Client: My target is a CDI immunity protein domain-containing protein from Bacillales, and my binder is a nanobody.

Target: MDNEIYYVKDTQEKVKNMEAYYNTLGYGYFLEALNEFKNGKGFGIGYTSCYFATECTPNDEEYFGDTGVNFTTTPPVTGTEVHSIVDYKVFFEYLLKIAQEYLSIFPEDKLIVEGDLAQIKKRLGIEIRK

Starting nanobody: QVQLVESGGGSVQPGGSLRLSCVVSGYTLSDLQPGWFRQVPGKGLEWVSGIDNFIGATYYADSVKGRFTISQDNAKNTVYLQMNSLKPEDTAMYYCAARPVIFRPRYSYDYWGKGTQVTVSS

The two are predicted to dock like this:
């Protein structure tokens, strides 16, 4: 039924799991994932996914607090779910890197990508205002 | 409606073989991540085997490696589990399950069959 959830503690392992998610996502599904992130929703592909803390409530088994992004994997051998939770700043900084790599290949998508990134930044509260 | 219908269960002596089938309707199988689970008496639900249709790989629990083979036939929209060298501890209700390759976490369902019984006894 419910598999045990393993929460990664090591910061570098969390980052590697986030990188693996984007490697699986590739270029073919980047725009679709970005559109979901813009709307505060996660995106899953294969045995990997990510979702935002705001999509959970305290009553959910997978609740991990009020903030952050959870990158999940389901190892095929054990069925144990591996959860790697990163804060919004780490999430967004890596997303910017991936977006730059994407646009180096698909520059025609610049307006869509930059527009989605601006909305994500605002939604996550990273925007600076005076 | 998505439906998963298992068949092929039954009784067999130790060392015997069975082949389970799971016919999928309402969804193209190649767009799913299908797998087999079982519920062994006295234990909770146990993952047995799965296919990753995004990368084209198959996976097995350690307890069944070398004895069970998962496969699929996309033309028949059917997933199979070939079970060889069966042991009494393989006795369980076997469930076919699947999730879309592309999904929205928190909003997508796993699809489940009703199960087929496998009994291995002398």
């Amino acid at each position: 039924m419910d598999n045990e959830i393993y929460y990664v503690k090591d910061t570098q392992e969390k980052v590697k799991n986030m990188e693996a998610y984007y490697n699986t996502l590739g270029y073919g599904y980047f725009l679709e994932a970005l559109n979901e992130f813009k709307n505060g929703k996660g995106f899953g592909i294969g045995y990997t996914s990510c979702y935002f803390a705001t999509e959970c409530t305290p009553n959910d088994e997978e609740y991990f607090g009020d903030t952050g992004v959870n990158f999940t994997t389901t190892p095929p051998v054990t069925g144990t779910e591996v959860h790697s939770i990163v804060d919004y700043k780490v999430f967004f900084e890596y997303l910017l890197k991936i977006a730059q790599e994407y646009l180096s290949i698909f520059p025609e998508d610049k307006l869509i990508v930059e527009g989605d990134l601006a909305q994500i930044k605002k939604r996550l509260g990273i925007e600076i205002r005076k | 409606q998505v439906q998963l219908v298992e068949s092929g269960g039954g009784s067999v002596q130790p060392g015997g073989s069975l082949r389970l089938s799971c016919v999928v309707s309402g969804y193209t199988l190649s767009d799913l991540q299908p797998g087999w689970f079982r519920q062994v008496p006295g234990k909770g639900l146990e993952w047995v085997s799965g296919i990753d249709n995004f990368i084209g790989a198959t996976y097995y629990a350690d307890s069944v490696k070398g004895r069970f083979t998962i496969s699929q036939d996309n033309a028949k929209n059917t997933v199979y589990l070939q079970m060889n060298s069966l042991k009494p501890e393989d006795t369980a209700m076997y469930y076919c399950a699947a999730r879309p390759v592309i999904f929205r976490p928190r909003y997508s369902y796993d699809y489940w069959g009703k199960g087929t019984q496998v009994t291995v006894s002398s």

How does it sit?

Consultant: The structures and binding effects here are all computed, and none is measured. Numbering each chain sequentially, the nanobody's CDR3 runs along a target strand, with backbone hydrogen bonds from Val101 to target Gly46 and from Phe103 to target Gly44. CDR1, CDR2 and the framework add contacts alongside.

Client: The binder's Gln33, in CDR1, rests against target Gly46. Is Q33L harmful or helpful?

Consultant: Helpful, the prediction says, so it becomes the running best. Leucine reaches target Tyr47 as well, and probably suits that aromatic ring better than a polar amide does.

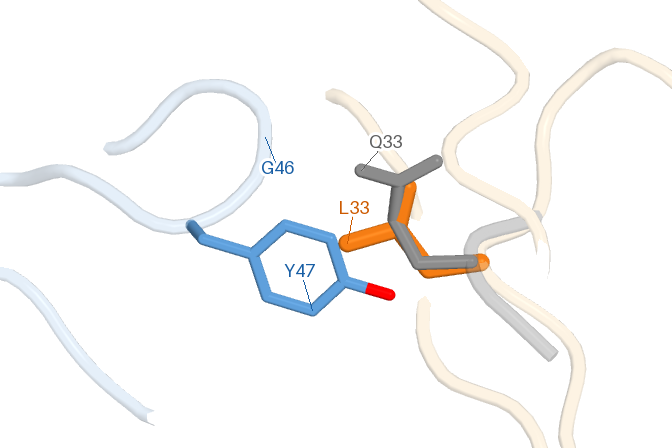
Q33L beside target Gly46 and Tyr47, with the old side chain gray, the new one orange and the target blue. Throughout, dashed lines are the polar contacts of just the one model drawn; the text goes by what most predictions agree on, which may be fewer bonds.

Client: Phe54 in CDR2 contacts target Thr24, Tyr29 and Ile45, and Arg99 in CDR3 now hydrogen-bonds to the target's Gly46 backbone. Does F54L with R99K leave binding unchanged?

Consultant: No, predicted binding goes up, and both changes carry forward. Leu54 keeps only Ile45, and Lys99 just grazes Gly46. The contacts don't explain the gain, and neither change can be credited alone.

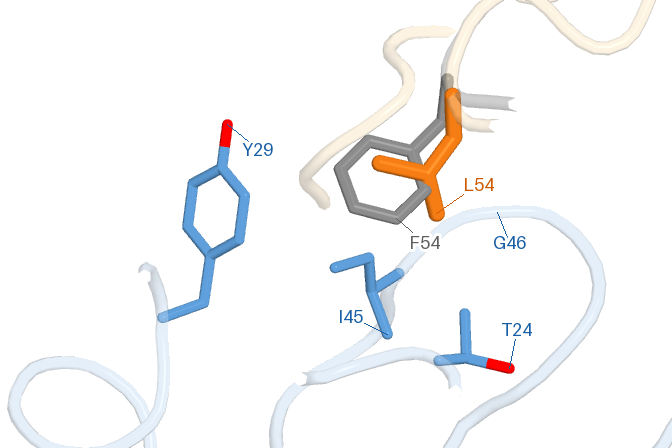
F54L with target Thr24, Tyr29, Ile45 and Gly46.

Client: Tyr59 in CDR2 touches target Tyr47, Pro76 and Val77, while Phe103 lies against target Gly44, Ile45 and Ser49. Is Y59K with F103L an upgrade or a downgrade?

Consultant: A large predicted downgrade. Lys59 retains only Pro76, Leu103 only Gly44, and the nanobody shifts. Losing either ring's broad surface could be responsible.

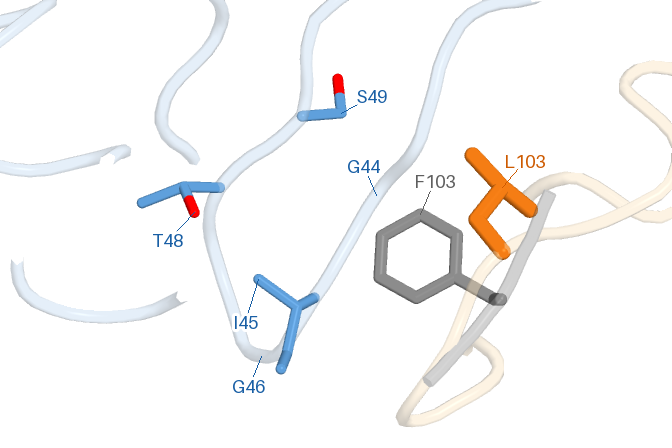
F103L with target Gly44, Ile45 and Ser49.

Client: Arg106 in CDR3 touches target Tyr51 and Cys56, hydrogen-bonds to the Glu55 backbone and forms salt bridges with Asp60 and Glu62. Does R106I harm or help?

Consultant: It helps in the model and joins the running best. Isoleucine nestles against Tyr51, Glu55, Cys56 and Glu62. A compact hydrophobic fit seems worth more here than salt bridges, which must compete with water.

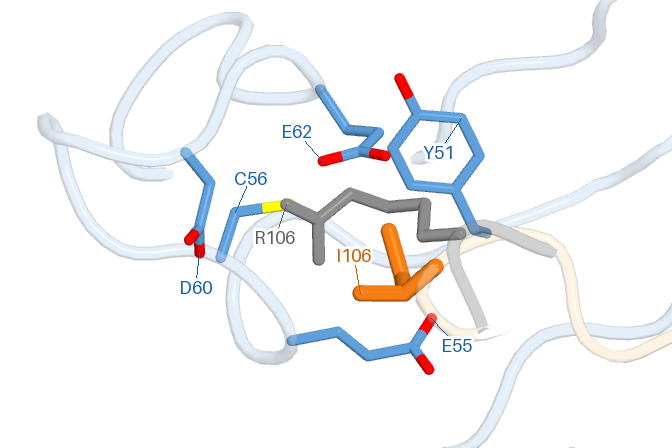
R106I with target Tyr51, Glu55, Cys56, Asp60 and Glu62.

Client: Leu54 leans on target Ile45. Does L54G leave binding as it is?

Consultant: No, predicted binding falls sharply. Glycine makes no lasting contact, so it probably uncovers hydrophobic Ile45 and may loosen CDR2.

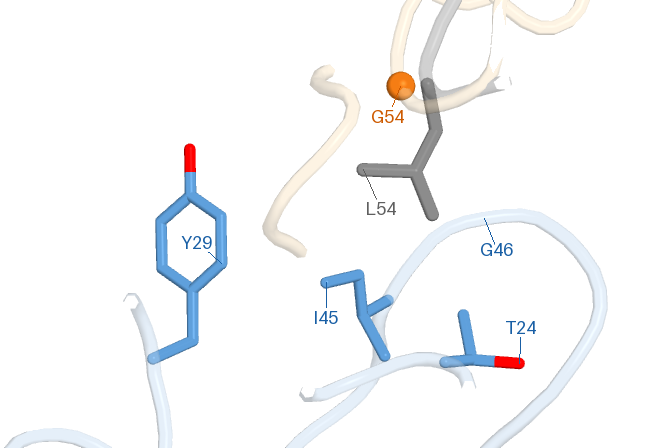
L54G with target Tyr29 and Ile45.

Client: Tyr59 sits against target Pro76, and Val101 has its backbone bond to Gly46. Is Y59V with V101N an upgrade or a downgrade?

Consultant: A steep downgrade, as modelled. Val59 loses steady contact with the target, while Asn101 keeps the backbone bond. The lost proline contact may matter, but the two changes can't be separated.

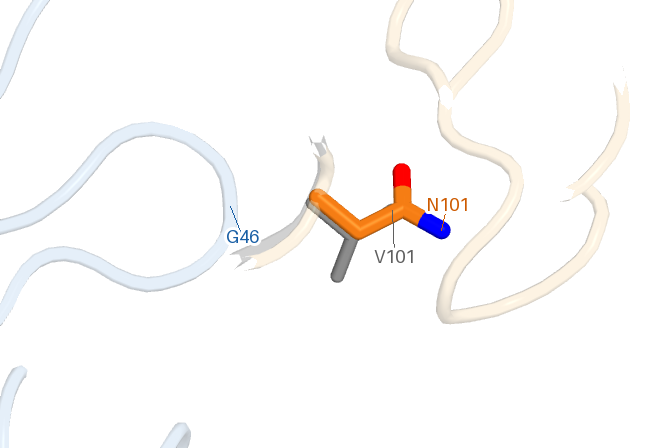
V101N beside target Gly46.

Client: Leu33 covers target Gly46 and Tyr47, and Ile106 meets Tyr51, Glu55, Cys56 and Glu62. Is L33D with I106R harmful or helpful?

Consultant: Very harmful, by prediction. Asp33 keeps only Tyr47. The returning arginine bonds to Glu55 and Glu62 but misses Tyr51 and Cys56. Both changes put charge where hydrophobic side chains appear to fit better.

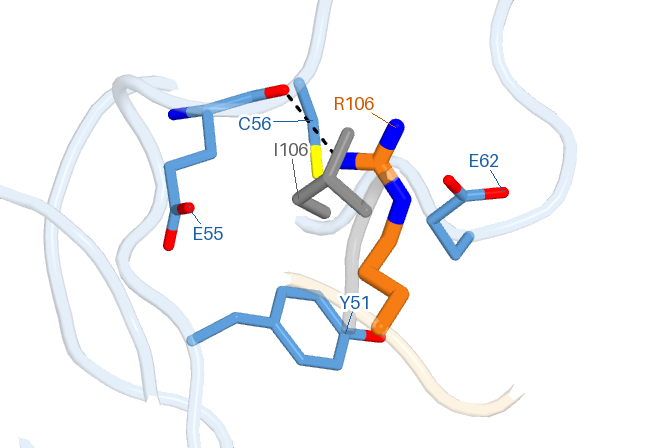
I106R with target Tyr51, Glu55, Cys56 and Glu62.

Client: Lys99 hardly reaches target Gly46. Does K99Y leave binding unchanged?

Consultant: No, computed binding goes down. Tyrosine hydrogen-bonds to the Gly46 backbone and touches Tyr47, so it loses despite added contacts, for no evident reason.

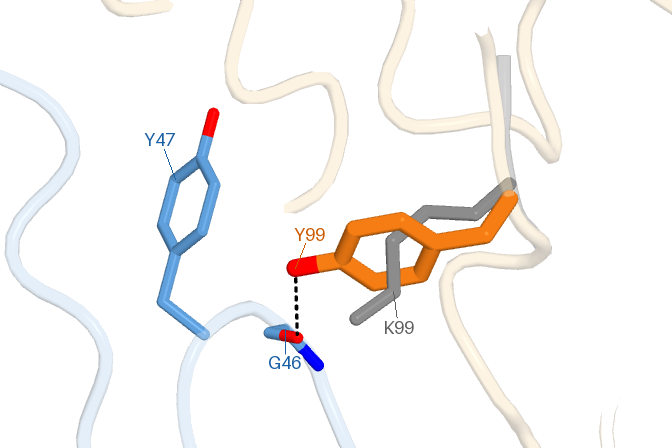
K99Y beside target Gly46 and Tyr47.

Client: Leu54 touches target Ile45, and Phe103 spans Gly44, Ile45 and Ser49. Is L54F with F103S a step up or down?

Consultant: A long step down in the predictions. Phe54 regains target Tyr29, but Ser103 holds only Gly44. The nanobody shifts, and its Pro105 loses target Gly42, Phe43 and Gly44. I suspect the missing ring at 103, though this pair doesn't isolate it.

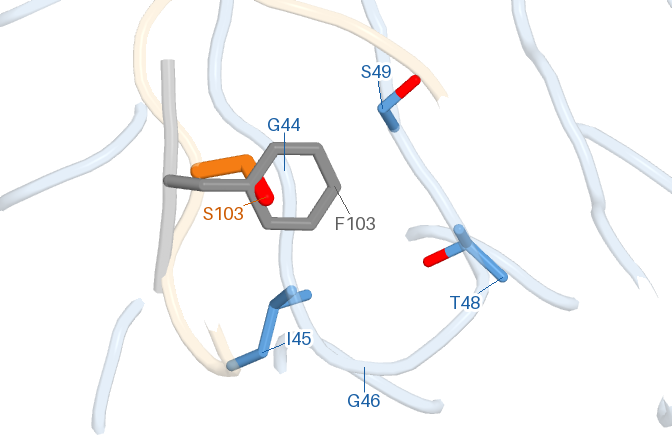
F103S with target Gly44, Ile45 and Ser49.

Client: Back to Leu33, against target Gly46 and Tyr47. Is L33I harmful or helpful?

Consultant: Markedly harmful, the model suggests. Isoleucine touches the same two residues, so contacts don't explain it. Branching closer to the backbone may fit this spot poorly.

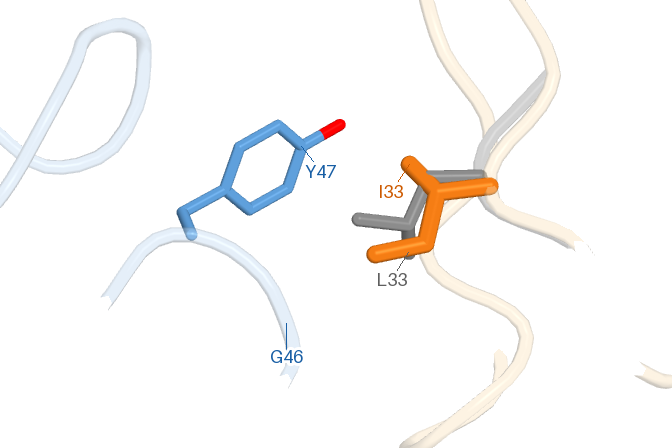
L33I beside target Gly46 and Tyr47.

Client: Ile102 in CDR3 meets target Tyr29, Phe43 and Ile45, and Ile106 sits by Tyr51, Glu55, Cys56 and Glu62. Does I102Q with I106S leave binding where it is?

Consultant: No, it is predicted to drop heavily. Gln102 loses Ile45, and Ser106 keeps only Glu55, with a hydrogen bond. Polar groups probably replace hydrophobic contact poorly, though each change's share is unknown.

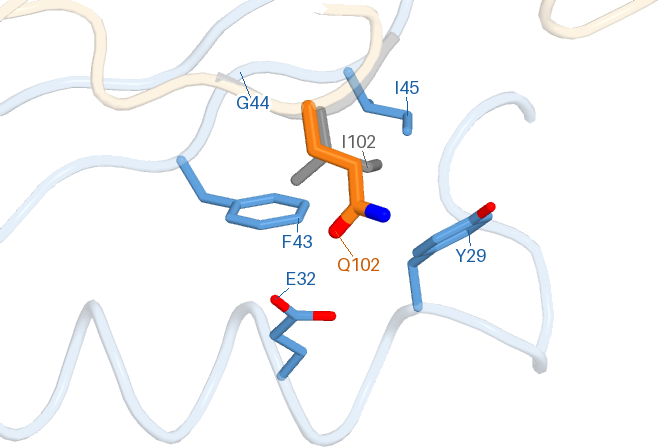
I102Q with target Tyr29, Phe43 and Ile45.

Client: With Ile106 still in that four-residue site, is I106Y an upgrade or a downgrade?

Consultant: A predicted downgrade. Tyrosine keeps target Glu55, Cys56 and Glu62 but loses Tyr51, perhaps because its long, flat ring can't settle where isoleucine does.

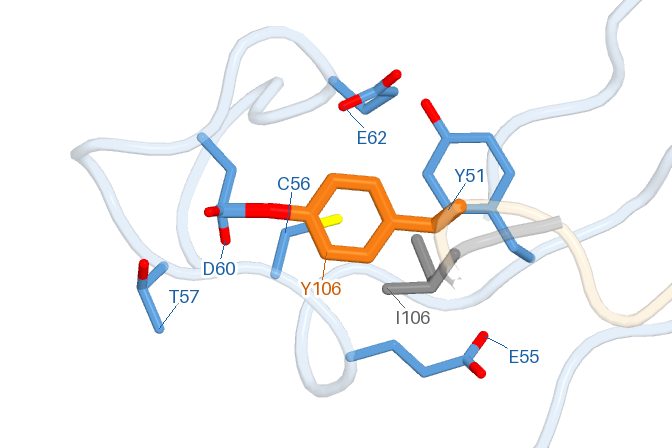
I106Y with target Tyr51, Glu55, Cys56 and Glu62.

Client: Ile51 in CDR2 only brushes target Tyr47. Is I51N harmful or helpful?

Consultant: Neither, as computed, so the running best stands. Asparagine is just as marginal, suggesting this side chain adds little to the interface.

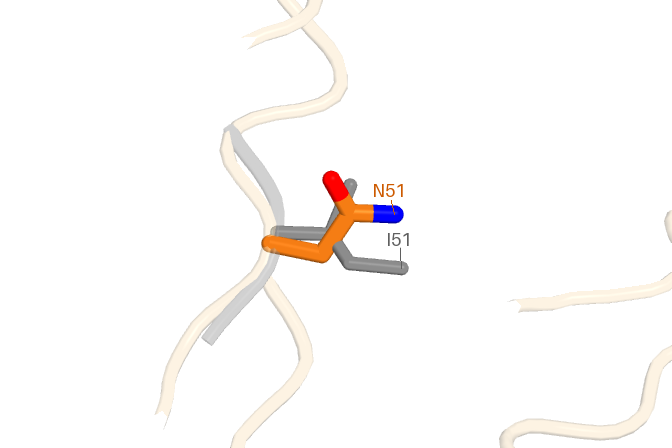
I51N, with no target residue near enough to draw.

Client: Its neighbor Asp52 rests on target Tyr47. Does D52G leave binding unchanged?

Consultant: No, modelled binding declines. Glycine scarcely meets the ring, and a regained backbone hydrogen bond from binder Ile51 to Tyr47 apparently doesn't compensate.

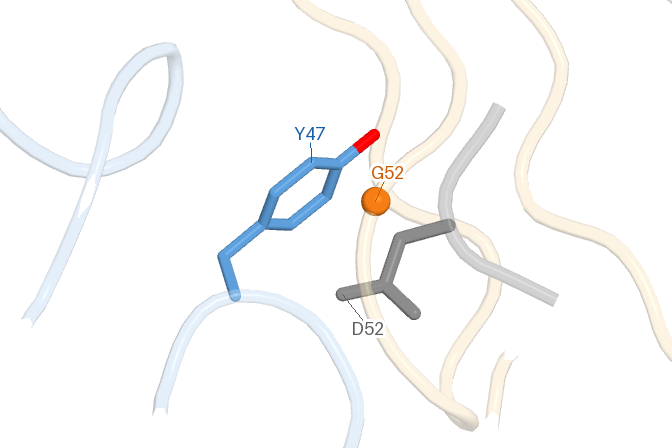
D52G beside target Tyr47.

Client: Ile102 lies among target Tyr29, Phe43 and Ile45. Is I102W an upgrade or a downgrade?

Consultant: A downgrade in the model. Tryptophan keeps both aromatic partners but loses Ile45, and binder Arg104 loses its salt bridge to target Glu55. The extra bulk may displace the loop.

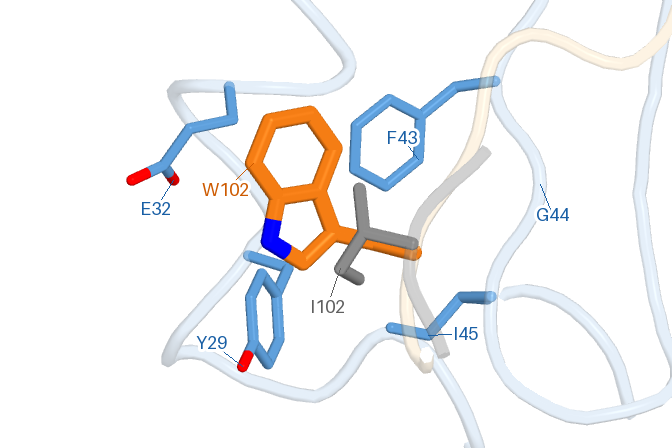
I102W with target Tyr29, Phe43 and Ile45.

Client: Phe103 both bonds to the target's Gly44 backbone and covers Gly44, Ile45 and Ser49. Is F103D harmful or helpful?

Consultant: Severely harmful, by prediction. Only the backbone bond survives, and the nanobody shifts, as in both other variants lacking this ring. This change comes alone, which supports the idea that phenylalanine anchors the loop.

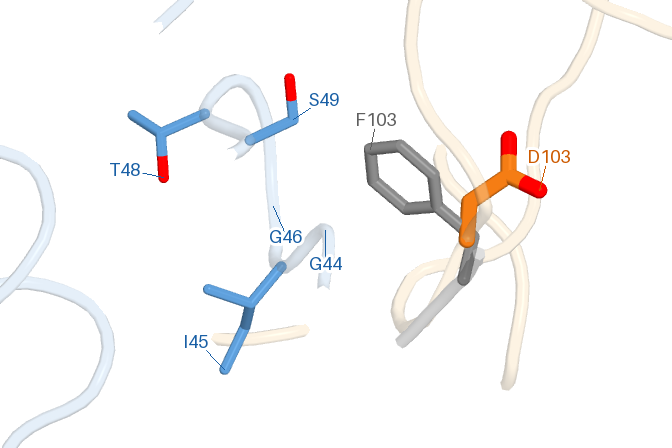
F103D with target Gly44, Ile45 and Ser49.

Client: Val101 pairs its backbone with target Gly46. Does V101T leave binding the same?

Consultant: No, expected binding goes down. The bond persists and threonine is similar in shape, so the contacts give no reason. A hydroxyl may suit the surroundings less than a methyl.

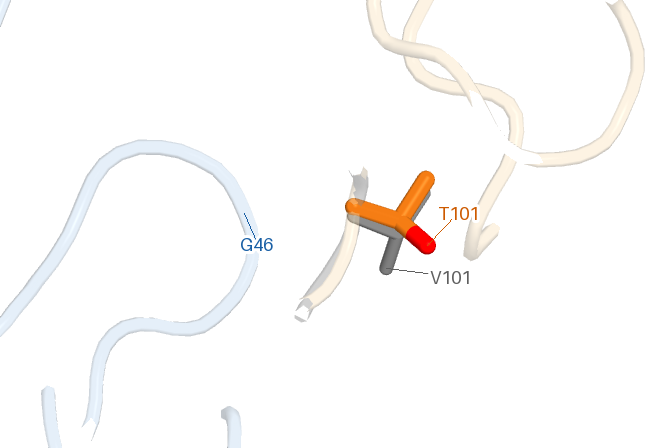
V101T beside target Gly46.

Client: Ile106 touches target Tyr51, Glu55, Cys56 and Glu62. Is I106N an upgrade or a downgrade?

Consultant: A computed downgrade. Asparagine retains only Glu62, which suggests that similar size isn't enough without a hydrophobic surface.

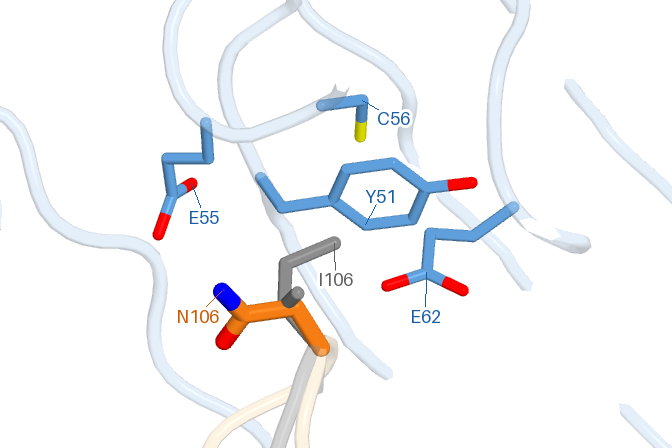
I106N with target Tyr51, Glu55, Cys56 and Glu62.

Client: Which design is best overall?

Consultant: The one carrying Q33L, F54L, R99K and R106I. It is predicted to bind far better than the start, with a confidently modelled interface.

Final nanobody: QVQLVESGGGSVQPGGSLRLSCVVSGYTLSDLLPGWFRQVPGKGLEWVSGIDNLIGATYYADSVKGRFTISQDNAKNTVYLQMNSLKPEDTAMYYCAAKPVIFRPIYSYDYWGKGTQVTVSS

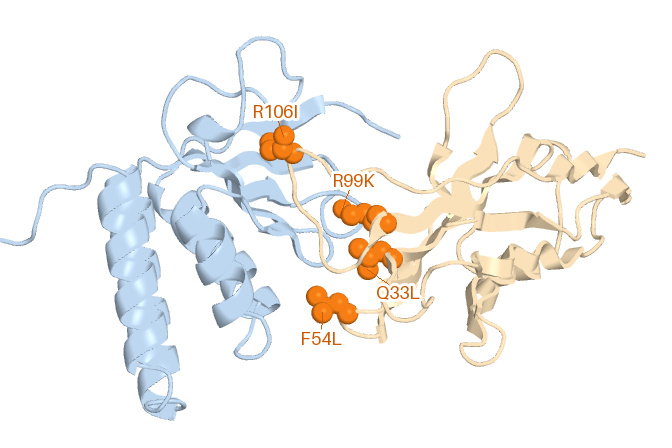
The final complex, with the target pale blue, the binder pale orange and the changed side chains as orange spheres.

Client: So what does this target want from a binder?

Consultant: The predictions favor a CDR3 paired through its backbone with target Gly44 and Gly46, backed by well-fitted hydrophobic side chains. That means valine at 101, isoleucine at 102 against target Tyr29, Phe43 and Ile45, and phenylalanine at 103 over the strand. Pro105 also contacts the strand but is never varied. At 106, isoleucine against target Tyr51 and Cys56 is preferred despite the acidic neighbors.

Around that core, they favor Leu33 and Asp52 against target Tyr47, and Leu54 on target Ile45. Tyr59 on target Pro76 and Lys99 are worth keeping on less direct evidence, while position 51 tolerates asparagine.

Avoid polar replacements in the hydrophobic positions, glycine at 52 or 54, and bulky rings at 99, 102 or 106. Don't assume similar residues are interchangeable either, since even isoleucine for Leu33 carries a large predicted cost.